The target is the endodeoxyribonuclease RusA from the Terrabacteria group: MISFTVYGEPVAQGRPRATTVNGMTRLYDPKKSRDFKQYVKLAASDYRPAKLLEGPLELSVKVYKSTLKSFSKKKAAEAEQGLLRPSKKPDVDNYIKGIKDGLNKVIWHDDSQIVDLHVSKFYSQKPRIEIQVKPLSQEEEQLCLLLISKD

The starting design is a 63-residue minibinder: GEEEYLEAAREFRRFQRLFNRNPGAADDEDLWERNEEAMERFNEELARYKAERERERERERRQ

The predicted pose of the binder on its target:
């Protein structure tokens, strides 16, 4: 199983974040060029397997968006516990598309290998994306069948 | 250019490795801010590099 976290604000295709370093405006407009899959690809490069994963895979993703500045301390704490969840755009599909594109040819050969997909969206004061890629091996399935039949 | 893009990529990867190896480091506000800056710098340099490559491909097609 390959597991790692991409630390930083998750970005769906489209809207760039405002920068607070060296001023708020740039000579170049980064809005047209932001590409979240490149963050994912770059972070994933340290977890590239010696051989790309083959066969059926389970992909599990937890997207943690920043808590809003309008949240009270109590509301932010509840959000951190998963009691308050983000229910507005961007859709999880927009995040997962960028994540799959970033991992393709880095972790696995082709997105068609993903036979189980789990995606959840949360708030956190530490915005990030937690990624797990689990091979679904015939050996593990056979072990489970063997254990069931052993009685 | 390419050199600036590669430098920005290395800086972003460095913070990602740090936080994955030491999750508590992400609680350090100074380190977190530097990670955010590295993300923004990488975005900017990637965009500039892509634009340079597009102009370069256009010139090659004309020759």
């Amino acid at each position: 199983m390959i597991s790692f976290t991409v630390y930083g604000e998750p970005v769906a295709q489209g809207r760039p974040r405002a920068t607070t370093v060296n001023g708020m405006t740039r000579l170049y407009d980064p809005k047209k060029s932001r590409d979240f899959k490149q963050y994912v690809k770059l972070a994933a490069s340290d977890y590239r397997p010696a051989k790309l994963l083959e066969g059926p895979l389970e992909l599990s993703v937890k997207v943690y968006k920043s808590t809003l500045k309008s949240f009270s301390k109590k509301k932010a704490a509840e959000a951190e516990q998963g009691l308050l969840r983000p229910s507005k755009k961007p859709d999880v599909d927009n995040y997962i598309k960028g994540i799959k594109d970033g991992l393709n040819k880095v972790i696995w050969h082709d997105d068609s290998q993903i036979v189980d997909l789990h995606v959840s969206k949360f708030y956190s004061q530490k915005p990030r994306i937690e990624i797990q890629v689990k091979p679904l091996s015939q050996e593990e399935e056979q072990l489970c069948l063997l254990l069931i039949s052993k009685d | 250019g390419e050199e600036e893009y590669l430098e920005a990529a290395r800086e972003f990867r460095r913070f990602q490795r740090l936080f994955n190896r030491n999750p508590g480091a992400a609680d350090d506000e100074d380190l977190w801010e530097r990670n955010e800056e590295a993300m923004e710098r990488f975005n900017e340099e990637l965009a500039r590099y892509k634009a340079e490559r597009e102009r370069e491909r256009e010139r090659e097609r004309r020759q």

All structures and effects on binding described here are computed, not measured.

The first step is N20R+A47S+E58L. Predicted affinity rises above that of the starting design, so this variant becomes the parent, the design on which the next step builds. In the binder's first helix, N20 hydrogen-bonds to the backbone of target T5. The longer, positive arginine instead forms a salt bridge with target D46 and a hydrogen bond with target Y47. Binder positions 47 and 58 make no steady contact before or after, but no substitution can be credited alone.

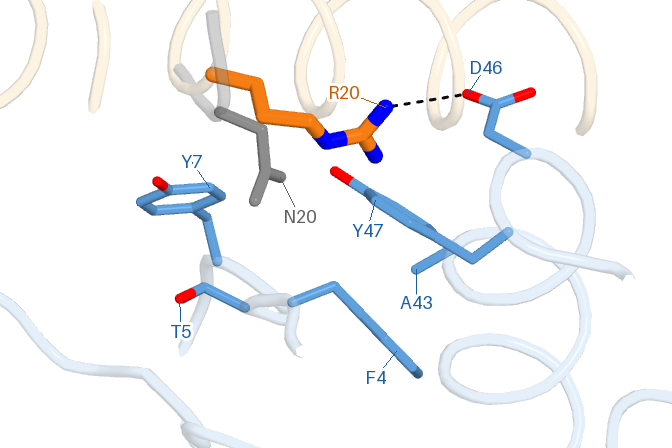
N20R beside target T5, D46 and Y47, with the old side chain gray, the new one orange and target residues blue. These views use one predicted model apiece and draw its polar contacts as dashes; only those that persist from model to model count as bonds in the text.

The Y5H+D27R+N43S variant is predicted to bind far worse, and the parent stays. Binder D27, in the second helix, pairs with target K126; arginine replaces that attraction with a like charge, a plausible cost. Binder S43 finds hydrogen bonds to target K31 and D35, while position 5 loses only a glancing contact.

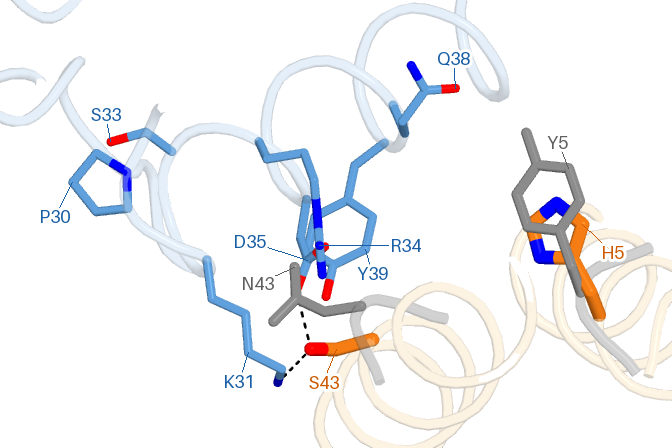
N43S and Y5H with target K31, R34, D35 and Q38.

If you make F12L+D27Q+E40Q, predicted binding drops sharply, and no reliable complex emerges. In the parent, binder F12 rests against target Y39 and L42, a surface that the smaller leucine may cover poorly. The two glutamines also remove negative charges near target K126, K31 and R34. The variant is discarded.

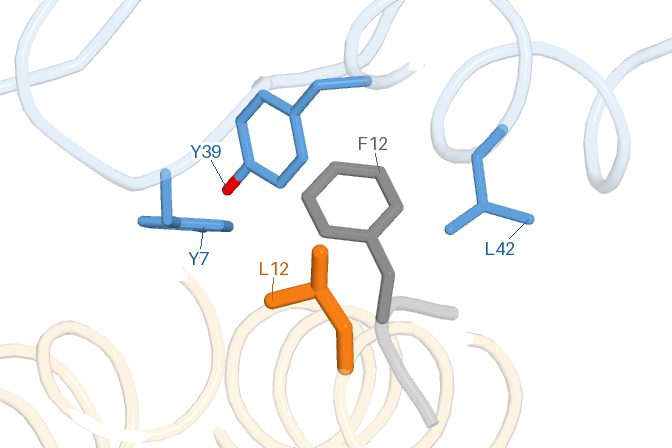
F12L with target Y7, Y39 and L42.

R13E+Q16S+K50Q greatly reduces predicted binding, with no dependable placement of the binder, and is dropped. Glutamate puts a negative charge where binder R13 pairs with target D46. Serine is probably too short for Q16's hydrogen bond to the backbone of target Y7, and glutamine cannot keep K50's salt bridge to target D35.

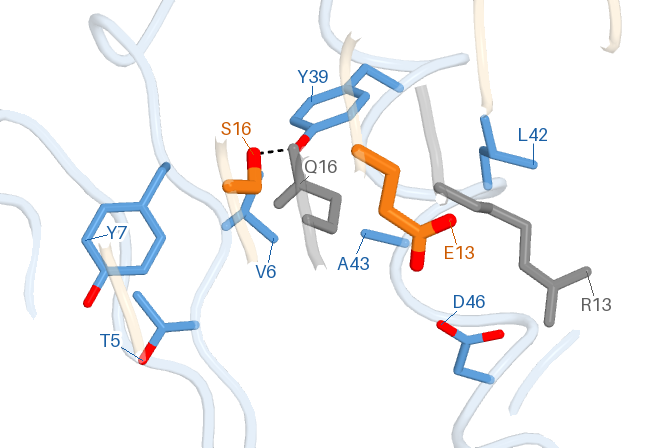
R13E and Q16S with target Y7, L42 and D46.

For F12R+R13M+E40P, we would expect much weaker binding than the parent's, and the variant is rejected. Its position on the target is uncertain, but the likely costs are a charge facing hydrophobic target L42, a lost salt bridge to target D46, and a proline interrupting the binder's third helix.

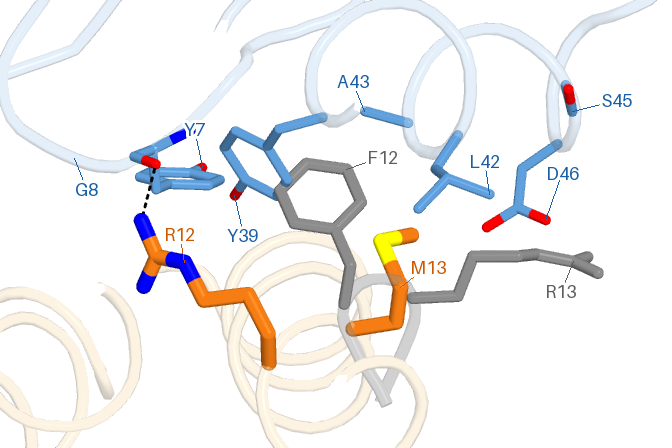
R13M and F12R with target Y39, L42 and D46.

The F19K+E40A+K50A variant shows greatly reduced predicted binding and no convincing docked arrangement, so it is set aside. Lysine removes the binder ring that lies against target Y7. The alanines remove the salt bridge to target D35 and a marginal contact with target K31 and R34.

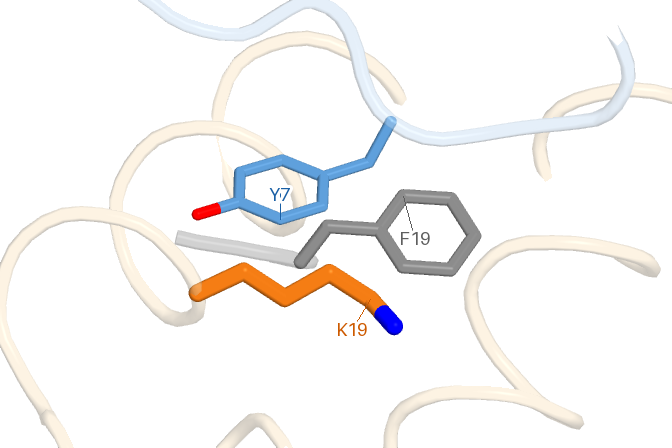
F19K with target Y7.

Predicted affinity after R20N+M39K+N43S stands above the parent's, making this the new parent. Binder N20 regains its hydrogen bond to the target's strand at T5. K39 keeps methionine's contact with target Y39, probably through its long hydrocarbon stem, and S43 hydrogen-bonds to target K31 and D35. Since this undoes N20R and includes the previously discarded N43S, a group's outcome is clearly no verdict on each member.

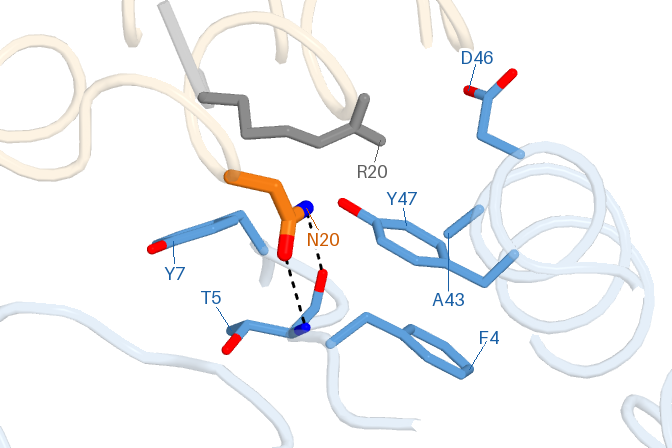
R20N with target T5, D46 and Y47.

The D27E+K39F+E44R variant binds far worse in the prediction and is not kept. Binder F39 lies against target G8 and Y39 but loses a backbone hydrogen bond involving the latter. Binder position 27 only grazes target K126 either way, and position 44 has no steady partner. These contacts scarcely explain so large a drop.

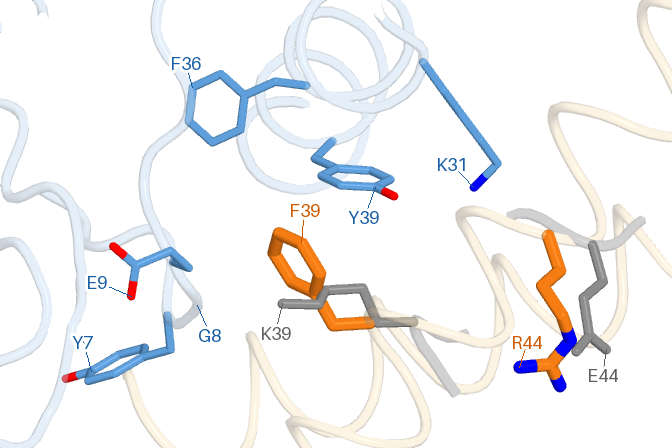
K39F and E44R with target G8, E9 and Y39.

If you make R17K+L46I+E54S, predicted binding stays about level, and the parent is retained. Lysine preserves the binder's salt bridge to target D46, suggesting that either positive side chain serves. Binder I46 touches target D35 and Q38 as well as R34, and position 54 has no steady contact to lose.

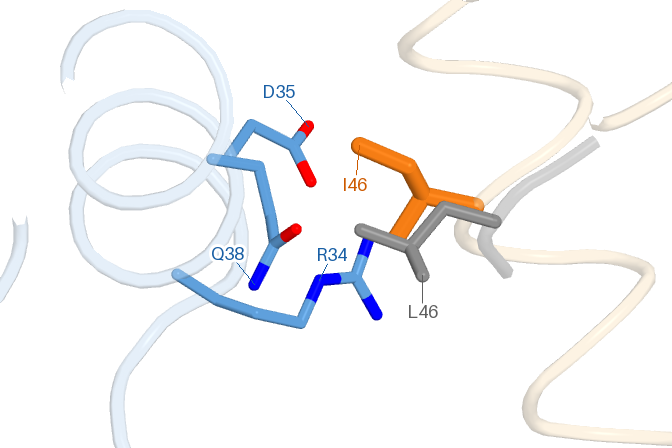
L46I with target R34, D35 and Q38.

F19Y+A26I+K39L sharply reduces predicted binding and is discarded. Binder Y19 still meets target Y7, I26 adds contact with target K126, and L39 stays on target Y39 without the backbone hydrogen bond. Elsewhere, binder A9, W32 and F42 lose contact with target L42, G8 and Q38, respectively, so the new side chains may shift the overall fit.

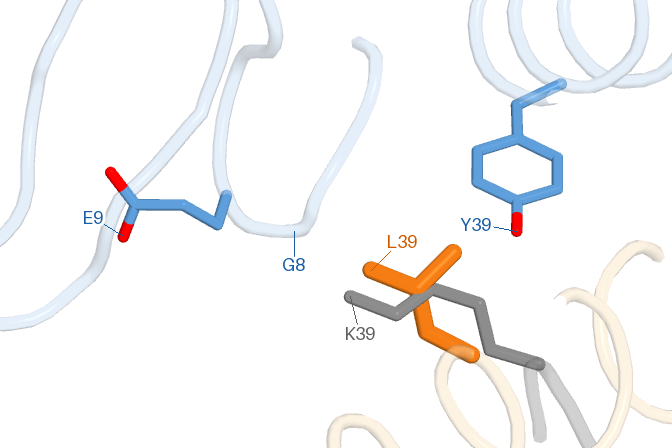
K39L with target G8, E9 and Y39.

For N35F+K50E, we would expect stronger binding, and this variant becomes the parent. Both positions lie in the binder's third helix. N35 only brushes target Y7, whereas phenylalanine settles against Y7 and G8, where glycine's lack of a side chain leaves room for a ring. Binder K50 sits near the like-charged target R34, and glutamate turns that encounter into a salt bridge. Either or both may account for the gain.

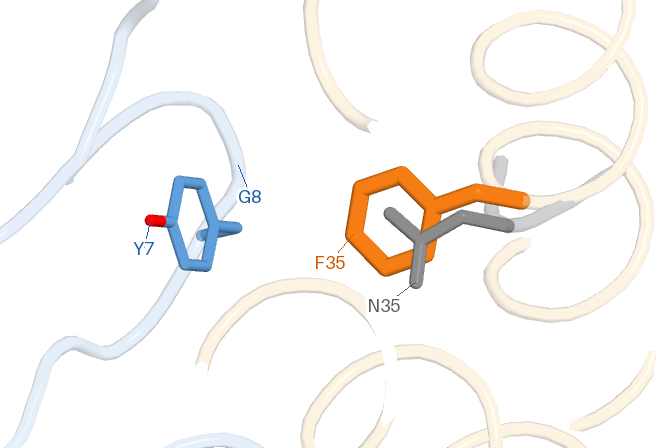
N35F with target Y7 and G8.

The R13N+F19L+L58T variant shows reduced predicted binding, so the parent stands. Binder N13 hydrogen-bonds to the target backbone at L42 and A43 but gives up the salt bridge to D46. L19 keeps touching target Y7 without the backbone hydrogen bond, and T58 loses leucine's hydrophobic contact with target V21.

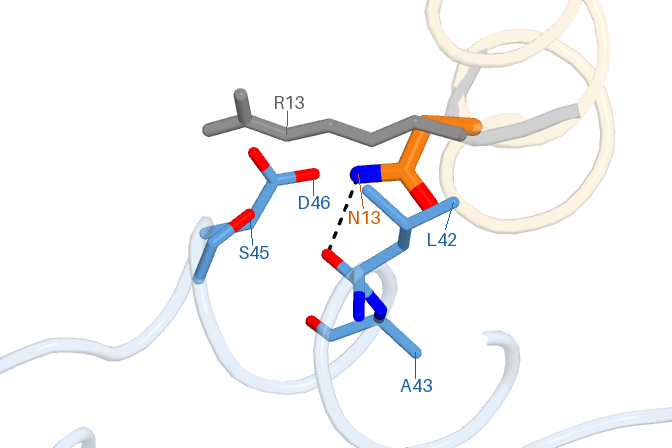
R13N with target L42, A43 and D46.

Predicted affinity after R17D+P23A+F35W falls far below the parent's, and the variant is dropped. Aspartate turns the binder's salt bridge with target D46 into a probable repulsion. The bulkier W35 touches target Y7 but no longer G8, and A23 loses a faint contact with Y7.

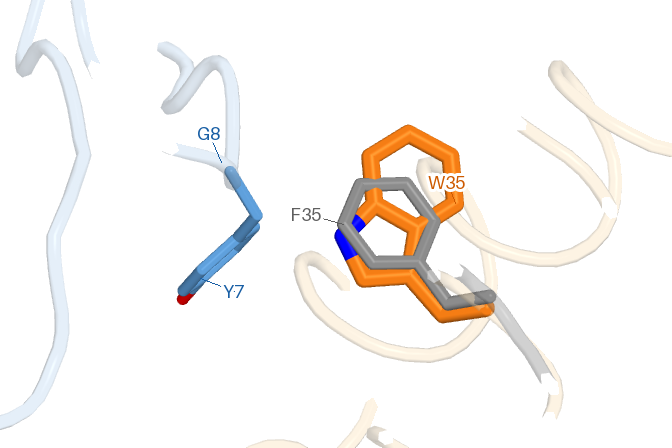
F35W with target Y7 and G8.

The Q16M+N20Y+F42I variant is modelled to bind far worse and is rejected. Binder Q16 and N20 use their amides to hydrogen-bond to the target backbone at Y7 and T5, and both bonds disappear. The smaller binder I42 keeps target Y39 but lets go of Q38 and L42, so polar pairing and packing both appear to suffer.

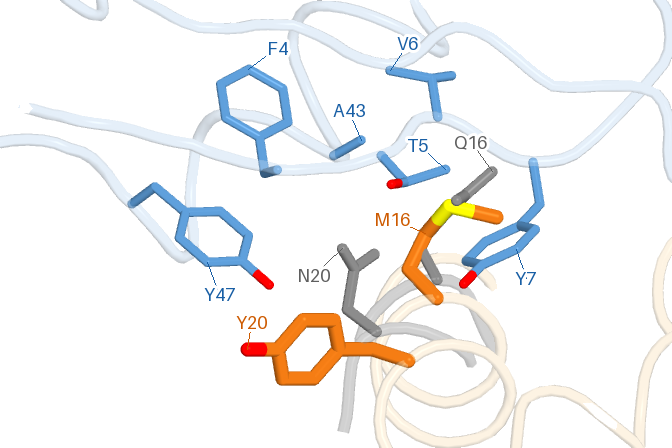
Q16M and N20Y with target T5, Y7 and Y47.

If you make Q16F+L46Y, predicted binding hardly moves, and the parent is kept. Binder F16 forfeits the hydrogen bond to target Y7 but extends its packing to target Y39 and L42. Binder Y46 adds a hydrogen bond to target Q38, while E50 loses its salt bridge. Broader packing may offset the lost polar contacts.

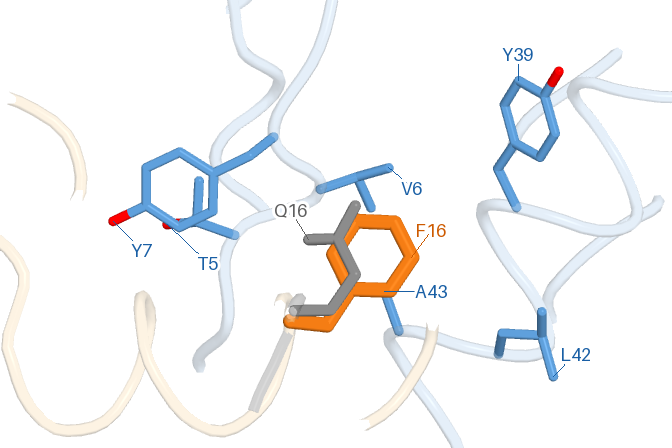
Q16F with target V6, Y7, Y39, L42 and A43.

Q16H+F35V+K39E greatly reduces predicted binding and is not adopted. Binder H16 reproduces glutamine's contacts, and E39 still lies against target Y39, now with a backbone hydrogen bond. The clearest loss is at binder position 35, where valine seems too short to reach target Y7 and G8, though the charge reversal may also matter.

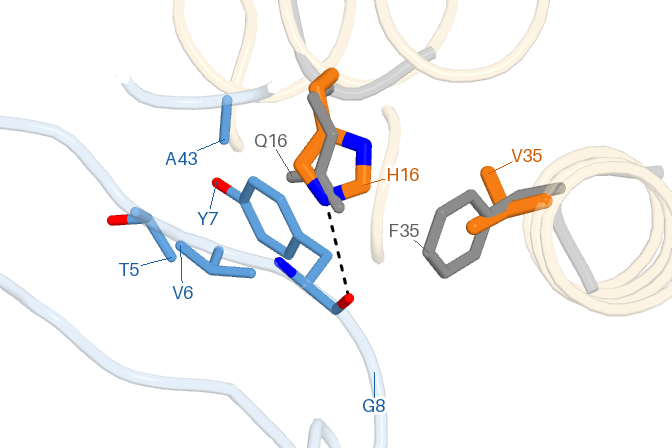
Q16H and F35V with target V6, Y7 and G8.

For F12K+L46I, we would expect much weaker binding, with no trustworthy complex, so the parent remains. L46I was tolerated in an earlier combination, which casts suspicion on F12K. Lysine replaces the ring covering target Y39 and L42 with a flexible, charged chain.

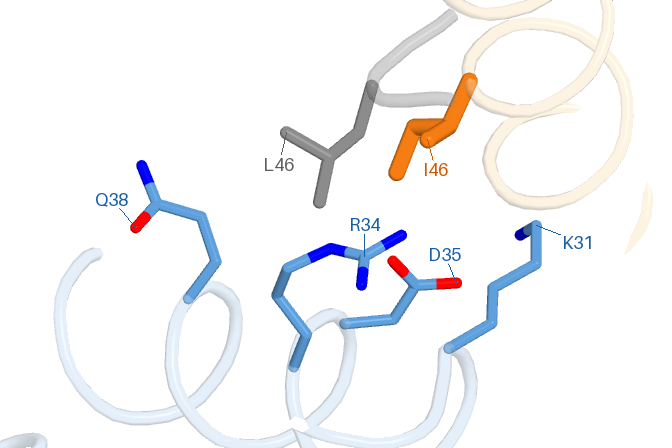
L46I with target R34, D35 and Q38.

The F19Y+N20P+E50L variant shows greatly reduced predicted binding and is discarded. Binder P20 loses the hydrogen bond to target T5 and may distort the end of the first helix. Y19 stays against target Y7 without the backbone hydrogen bond, and L50 touches target R34 but cannot pair with its charge.

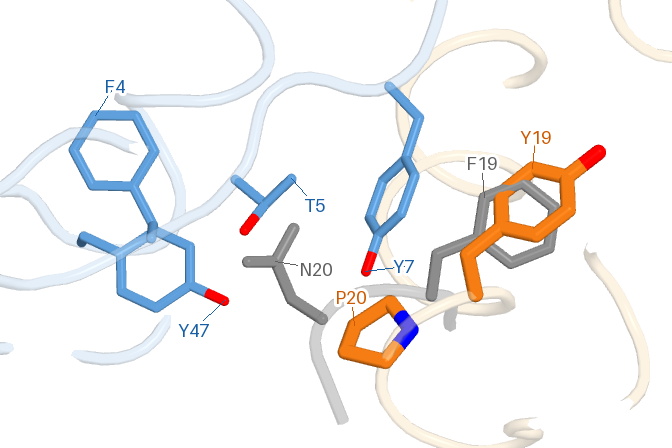
N20P and F19Y with target T5, Y7 and Y47.

Predicted affinity after K39M+S43N+S47A stands far below the parent's, so these reversions to starting residues are rejected. Binder M39 adds contact with target G8, but N43 trades serine's hydrogen bonds to target K31 and D35 for one to Y39. A47 loses the hydrogen bond that serine now makes to target R34. Small hydroxyl side chains appear to suit this charged stretch.

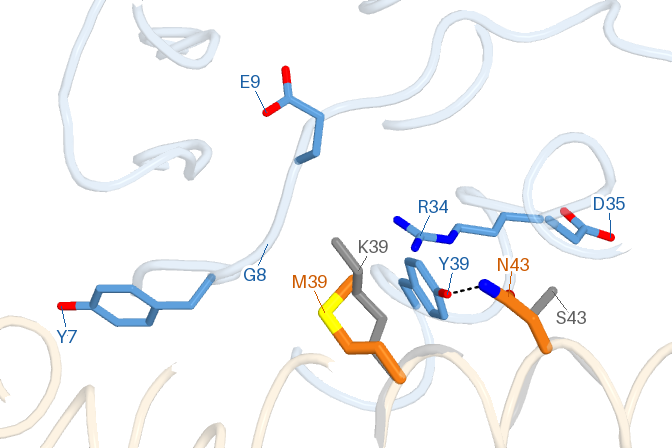
S43N and K39M with target R34, D35 and Y39, the old binder overlaid on the new pose.

The best design overall is the parent established by N35F+K50E. It carries N35F+M39K+N43S+A47S+K50E+E58L relative to the start, has a confidently modelled interface, and is predicted to bind far better than the starting design.

Its sequence is: GEEEYLEAAREFRRFQRLFNRNPGAADDEDLWERFEEAKERFSEELSRYEAERERERLRERRQ

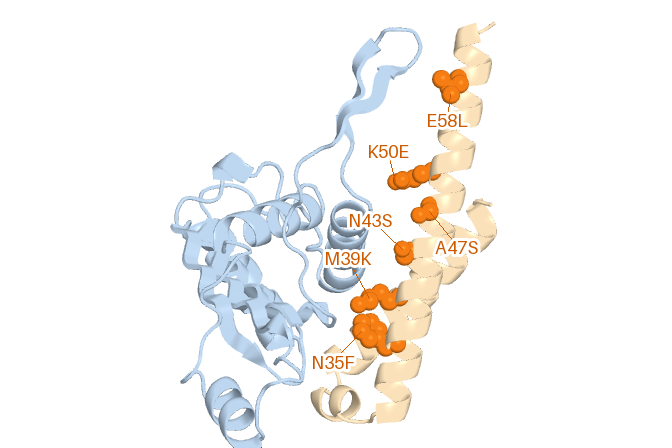
The final complex, with the target pale blue, the binder pale orange and side chains that differ from the start as orange spheres.

For this target, the predictions favor aromatic packing bordered by matched charges, although the evidence comes from grouped substitutions. Binder F12 and F42 cover target Y39 and L42, while F19, W32 and F35 gather around target Y7. The amides of binder Q16 and N20 suit the target backbone at Y7 and T5, though phenylalanine at 16 is tolerated alongside L46Y.

Target D46 favors positive side chains at binder positions 13 and 17. Along the binder's third helix, the predictions favor lysine at 39 against target Y39, serines at 43 and 47 for target K31, D35 and R34, and glutamate at 50 for R34. They argue against smaller or charged replacements for binder F12, valine or tryptophan at 35, acidic residues facing target D46, and prolines in the contacting helices.